# Substitutions in an antibody Fv against a phage head-tail connector protein

The target is a phage head-tail connector protein from Eubacteriales.

Target sequence: MTYDELVNAAKLRARKVSNDVLDEDVKTHVDFALADLKRIGVNEEKFLKVPSDPLIVGAVLAYVKAYYCMDTYHEKWLECYNTTLTKIKGGKYK

Starting Fv, numbered sequentially along each chain: VH: EVQLQESGAELVRPGTSVKMSCKAAGYFSTRDYLGWVKQRPGHGLEWIGDILPPSGKTNYNEKFKGKATLTADTSSSTAYMQLSSLTSEDSALYYCARTPFNYYNALAYWGQGTLVTVSA VL: DIVMTQSPASLSASVGETVTITCRASENIDNKLTWYQQKQGKSPQLLVYNANNLAEGVPSRFSGSGSGTQFSLKINSLQPEDFGSYYCQHSLGGSLTFGTGTKLEIK

Modelled complex:
């Protein structure tokens, strides 16, 4: 999954009225999740050259969902995100 | 090319606080952490923590929690570190350094350092 | 925290020699190891990232190797400008701690 494909998947998960401002905000949140993935050791080339692992994609989409869902689900999606990062860190994503 | 410009040397008294700055030449990246590193004379390098300036997210070395506070102002492309409750142990050279996304978490671009001297 | 230990703490060598500096991590960090050079009075400079990739502009006489818990920086045909201190740093999450440092003195 390329970076652009990942951003498009994130936009679908946000399920908001689409406009250029909201689309850039979704892309920014994808970037924040990618910064965390880089920090825990994920090889950047996994997003550019080889289709992404479902755990990596799942982490990014959970993070985006945390910021585009109802307030009552925000902490649940962040917990999902953080749990998924822990699984990724324990895996073979160098 | 100068990527990061740090604020000038500080001479401060014990028990006070000091706030230093690190100005980036361009906009802060949404994907690049900005790190802070301490170097005491005759000692090695100590990682203090980092910040993702557009998000405000921070990570700290446990040794520096309560000592250092990292913030950023994206409109001015400036990151800040405040050191509180200063002691002679805080006398050091403090660097900011940027991690370009393609270099992973490696500190590729360093500021010139801010010298802090804590003197009674 | 992952503890990074370098050896030797100091090293003297002559121009033209080949030297090796080692870095040990207290736990497996895969290939997430960075090397820096710091010349006296200067900011650190990135040499190697992800264990064996040279940063842009770094001379090919530098090479990094290793994975897991044991890593090395090798300098072939030592030059006078290679004098200074060398630091490793892990880049695997959490606190990104530095190694203890190695001072390289040229005879």

All structures and binding effects described here are computed, not measured.

## VH T99L + VL G94V

VH T99, in CDR-H3, only grazes target K38, while VL G94, in CDR-L3, hydrogen-bonds through its backbone to target R39. Swapped into the starting design, the substitutions boost predicted binding.

VH L99 now rests against target R39. VL V94 keeps the backbone bond, adds one to the main chain of R39, and covers target R39 and I40. Larger aliphatic side chains probably fill space around the arginine, though neither can be credited alone. This candidate becomes the working design.

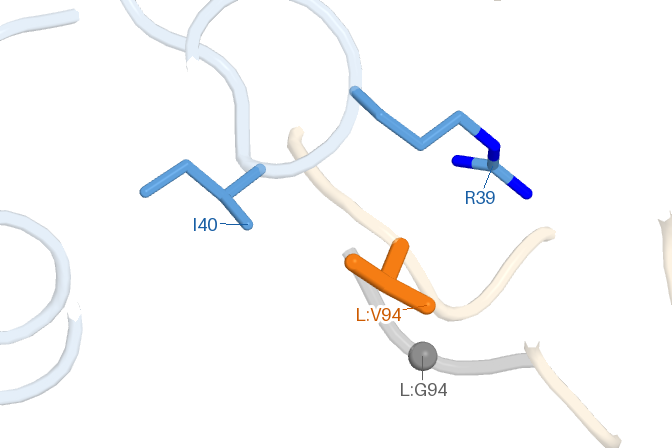
VL G94V beside target R39 and I40, with the old residue gray, the new one orange and the target blue. In every panel, a dashed line is a polar contact in that particular model; a bond that most other predictions lack is treated as absent in the text.

## VH R31K + L52F

VH R31, in CDR-H1, forms a salt bridge with target D31, and VH L52, in CDR-H2, leans on target F32. On this prediction, the pair would make binding much weaker.

No reliable pose emerges. Lysine keeps the charge, so the trouble may be its shorter reach, or a phenylalanine that crowds target F32.

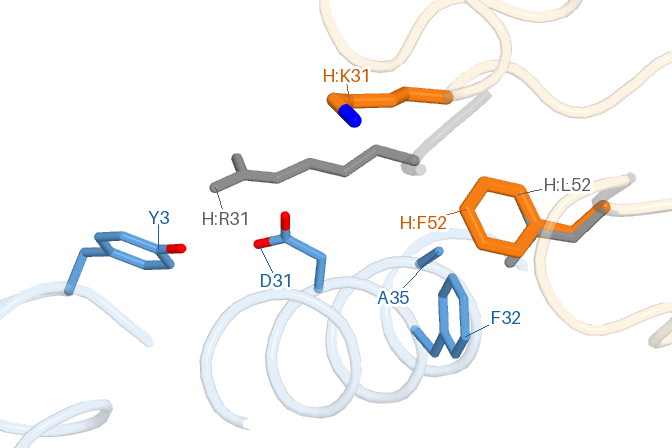
VH R31K + L52F overlaid on the earlier pose, near target D31 and F32.

## VH L52W + F101M

VH L52 contacts target F32, while VH F101, in CDR-H3, lies across target L34, A35, K38 and F47. In simulations of the complex, this candidate is predicted to bind far less favorably than the working design.

Its placement is uncertain. Tryptophan may be too bulky, and flexible methionine may cover the helix less well than a flat ring.

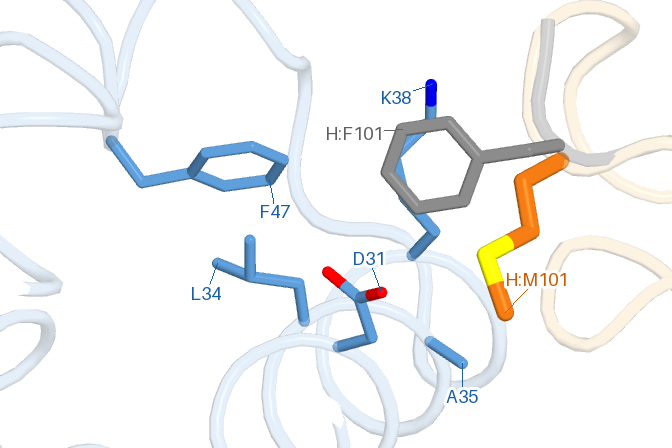
VH F101M overlaid on the earlier pose, near target L34, A35, K38 and F47.

## VH L99E + VL V94G

VH L99 and VL V94 both touch target R39, and the valine also reaches target I40. Introduced into the working design, these substitutions impair predicted binding.

VH E99 only brushes target R39 and forms no salt bridge, while VL G94 retains just a backbone hydrogen bond. VH Y33 also loses its hold on target A35, D36 and R39. Nonpolar packing seems to suit this spot better than an extra acid.

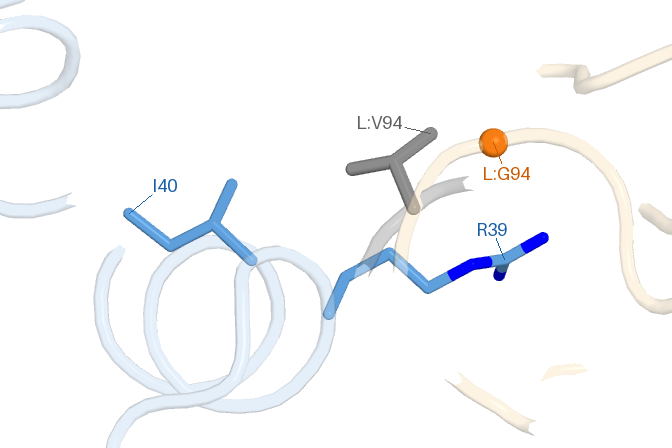
VL V94G beside target R39 and I40.

## VH P54G + K57R

In CDR-H2, VH P54 sits against target F32, and VH K57 forms a salt bridge with target D36. On this prediction, the substitutions would make binding stronger.

VH R57 keeps the salt bridge, packs against target D36 and adds a hydrogen bond to target N82, while VH G54 largely lets go of target F32. The broad guanidinium group plausibly helps by serving both partners, although glycine may also relax the loop. Both are carried forward.

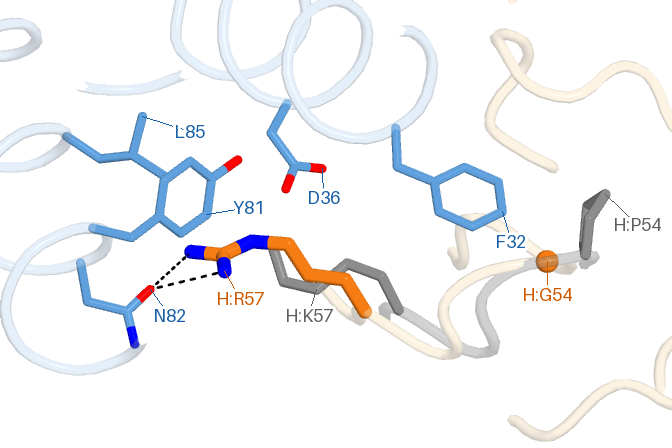
VH P54G + K57R among target F32, D36 and N82.

## VH R31N + L107M

VH R31 pairs with target D31, whereas VH L107, in CDR-H3, has no lasting target contact. In the modelled complex, this candidate binds much less favorably than the working design.

There is no dependable pose to inspect. Losing the salt bridge is the obvious suspect, but an indirect effect of the methionine cannot be excluded.

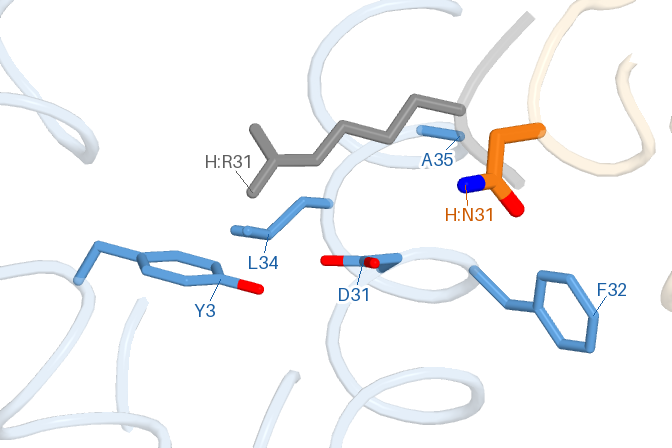
VH R31N near target D31 and F32.

## VH F28T + R31N

The same replacement of VH R31, the partner of target D31, now comes with one at VH F28, a CDR-H1 residue that makes no stable target contact. Placed in the working design, the pair sharply impairs computed binding.

VH N31 settles against target F32 instead of D31, VH T30 loses its contacts with both, and VH T28 stays off the target. This supports a role for the arginine's salt bridge, though removing the phenylalanine could also reshape the loop.

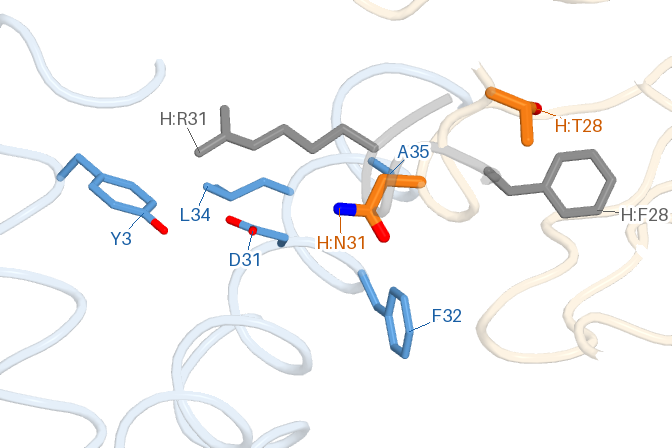
VH F28T + R31N near target D31 and F32.

## VH R31F + R57K

VH R31 engages target D31, and VH R57 links target D36 and N82. The prediction is that replacing both would make binding far weaker.

The Fv cannot be placed with confidence. Phenylalanine cannot pair with an acid, and lysine offers fewer hydrogen-bond donors than arginine, so either substitution could be costly.

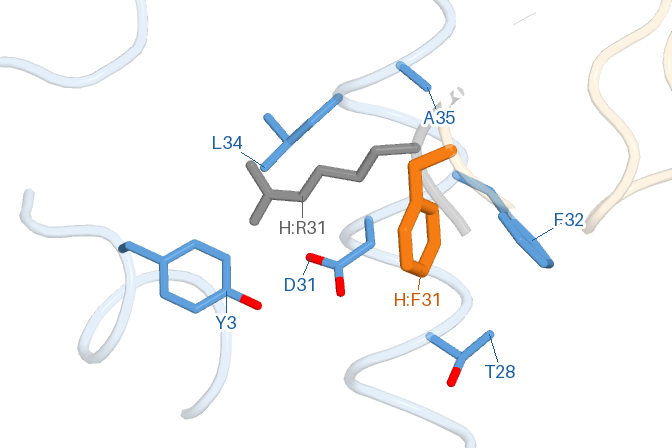
VH R31F near target T28, D31 and F32.

## VH S29F + N102G

VH S29, in CDR-H1, has no persistent target contact, and VH N102, in CDR-H3, only skims target E44. In complex with the target, this candidate is predicted to bind more favorably than the working design.

The backbone of VH G102 hydrogen-bonds to target E44, perhaps because glycine permits a better loop conformation. New hydrogen bonds also join VH L99 and N105 to target K38, and VH R31 to target T28. VH F29 stays off the target, so contacts do not reveal its contribution. VH T30 loses target D31 and F32, suggesting those contacts are dispensable. Both substitutions join the working design.

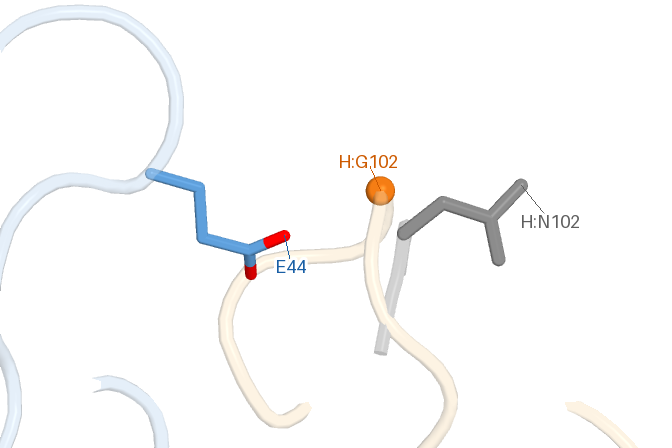
VH N102G beside target E44.

## VH L107M + VL G93Q

VH L107 does not engage the target, while the backbone of VL G93, in CDR-L3, hydrogen-bonds to target R39. Swapped into the working design, the pair impairs predicted binding.

VL Q93 loses that bond and scarcely reaches target R39, and VH L99 also slips off the arginine. VH M107 gains no contact. Glycine probably allows a close backbone approach that glutamine hinders.

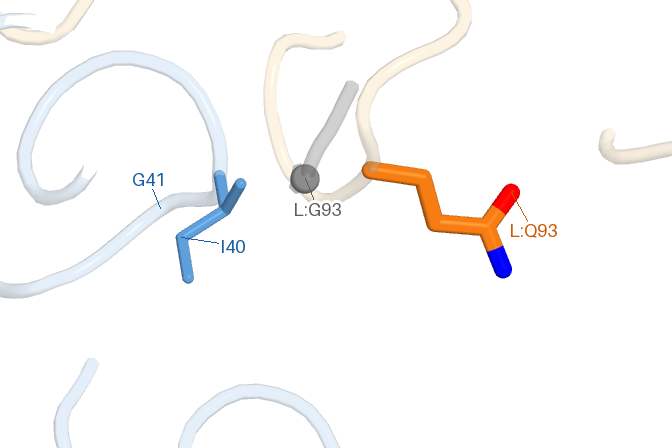
VL G93Q near target I40 and G41.

## VH G54P + R57K

This candidate restores the starting CDR-H2, replacing VH G54, which hardly meets target F32, and VH R57, which holds target D36 and N82. On this prediction, the reversal would make binding much weaker.

No convincing pose is found, although earlier designs docked with these same residues. The direction agrees with the earlier gain from glycine and arginine, but the contacts do not explain the size of the loss.

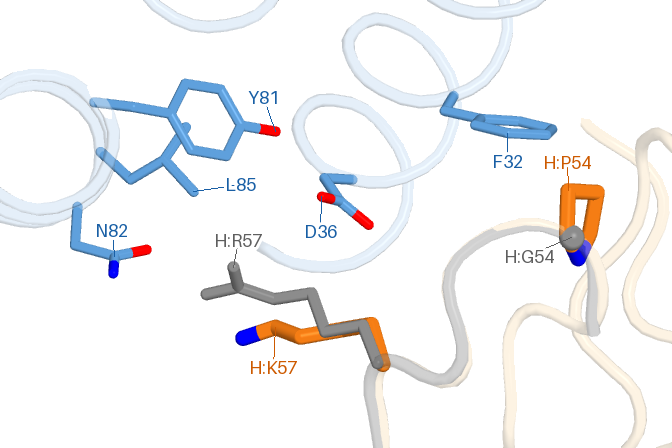
VH G54P + R57K overlaid on the earlier pose, near target F32, D36 and N82.

## VH L52T + G54M

VH L52 nestles against target F32 and A35, with VH G54 at the edge of F32. From simulations of the complex, this candidate is expected to bind far less favorably than the working design.

Its binding geometry is unresolved. Threonine may be too short and polar for this hydrophobic patch, while methionine may crowd it or remove useful backbone freedom.

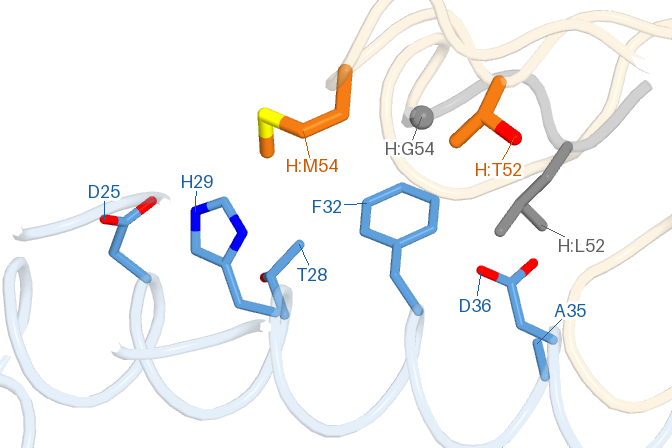
VH L52T + G54M near target F32, A35 and D36.

## VH P100I + VL D30Y

VH P100, in CDR-H3, makes only glancing contact with target K38, and VL D30, in CDR-L1, now has no steady target partner. Built into the working design, the substitutions severely impair modelled binding.

The pose is unreliable, and the sparse old contacts do not explain the result. The proline may hold CDR-H3 in shape for its neighbors.

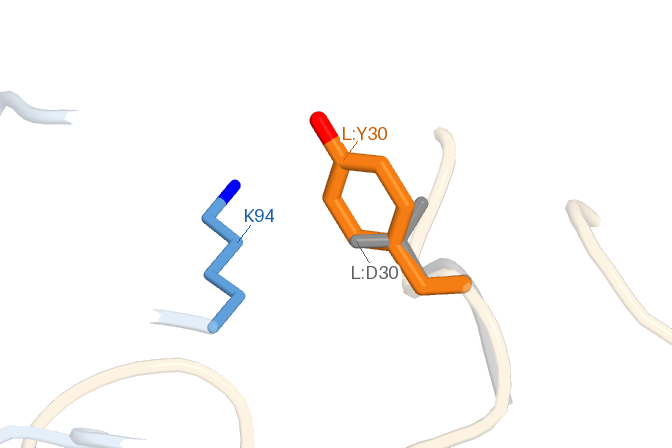
VL D30Y overlaid on the earlier pose, near target K94.

## VH N105T + VL L96Y

VH N105, in CDR-H3, hydrogen-bonds to the backbone of target K38 and R39, and VL L96, in CDR-L3, flanks R39. As computed, the pair would make binding much weaker.

No trustworthy complex results. Threonine probably cannot reproduce the amide's hydrogen bonds, and tyrosine may overfill the space beside the arginine.

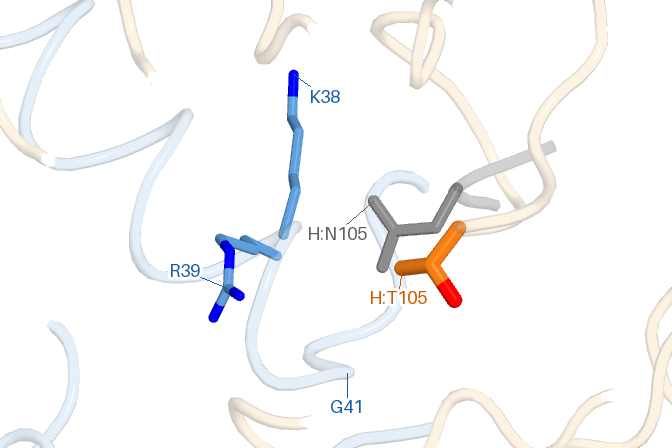
VH N105T near target K38, R39 and G41.

## VH D50F + S55G

In CDR-H2, VH D50 forms a salt bridge with target R39, and VH S55 touches target F32. This candidate is predicted to bind far less favorably than the working design.

Again the pose is undetermined. Phenylalanine removes the arginine's countercharge and adds bulk, which seems the likelier cause, although losing the serine may contribute.

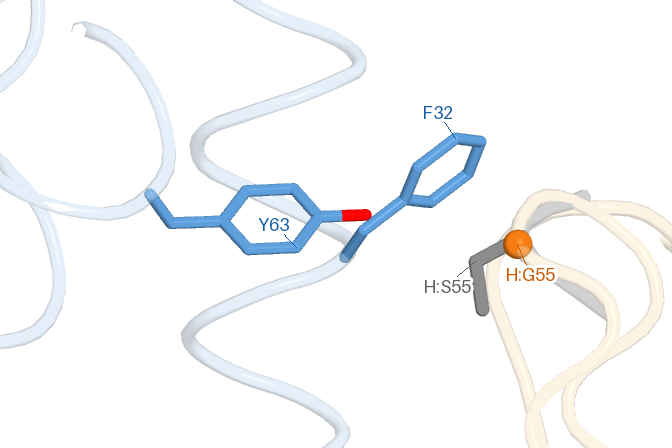
VH S55G overlaid on the earlier pose, near target F32 and Y63.

## The resulting design and what the target favors

The best design carries VH S29F + P54G + K57R + T99L + N102G and VL G94V. It is predicted to bind far better than the starting Fv, with a confidently modelled interface.

Final sequence: VH: EVQLQESGAELVRPGTSVKMSCKAAGYFFTRDYLGWVKQRPGHGLEWIGDILPGSGRTNYNEKFKGKATLTADTSSSTAYMQLSSLTSEDSALYYCARLPFGYYNALAYWGQGTLVTVSA VL: DIVMTQSPASLSASVGETVTITCRASENIDNKLTWYQQKQGKSPQLLVYNANNLAEGVPSRFSGSGSGTQFSLKINSLQPEDFGSYYCQHSLGVSLTFGTGTKLEIK

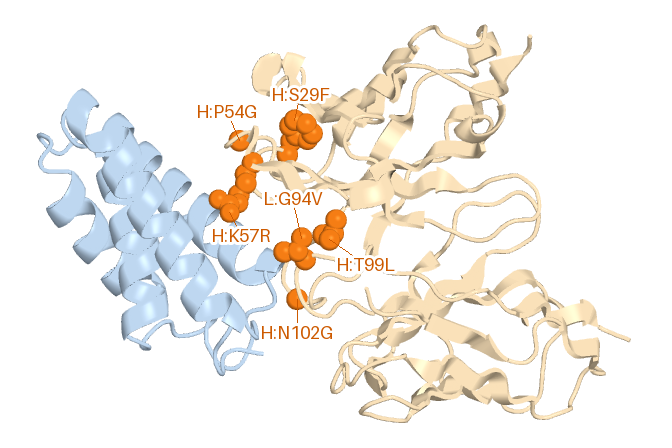
The final complex, with the target pale blue, the Fv pale orange and side chains that differ from the start as orange spheres.

Because substitutions come in pairs, preferences at single positions remain inferences. The predictions favor enclosing target R39 with an acid at VH 50, tyrosine at VH 33, asparagine at VH 105, and aliphatic side chains at VH 99, VL 94 and VL 96. Along the same helix, they favor arginines at VH 31 and VH 57 for target D31 and D36, leucine at VH 52 against target F32, and phenylalanine at VH 101 over target L34, A35 and K38. Glycine appears to suit VH 54, VH 102 and VL 93, and proline VH 100.

The predictions argue against removing the salt bridges, exchanging either arginine for lysine, putting an acid at VH 99, or replacing the leucines at VH 52 and VL 96 with aromatic rings.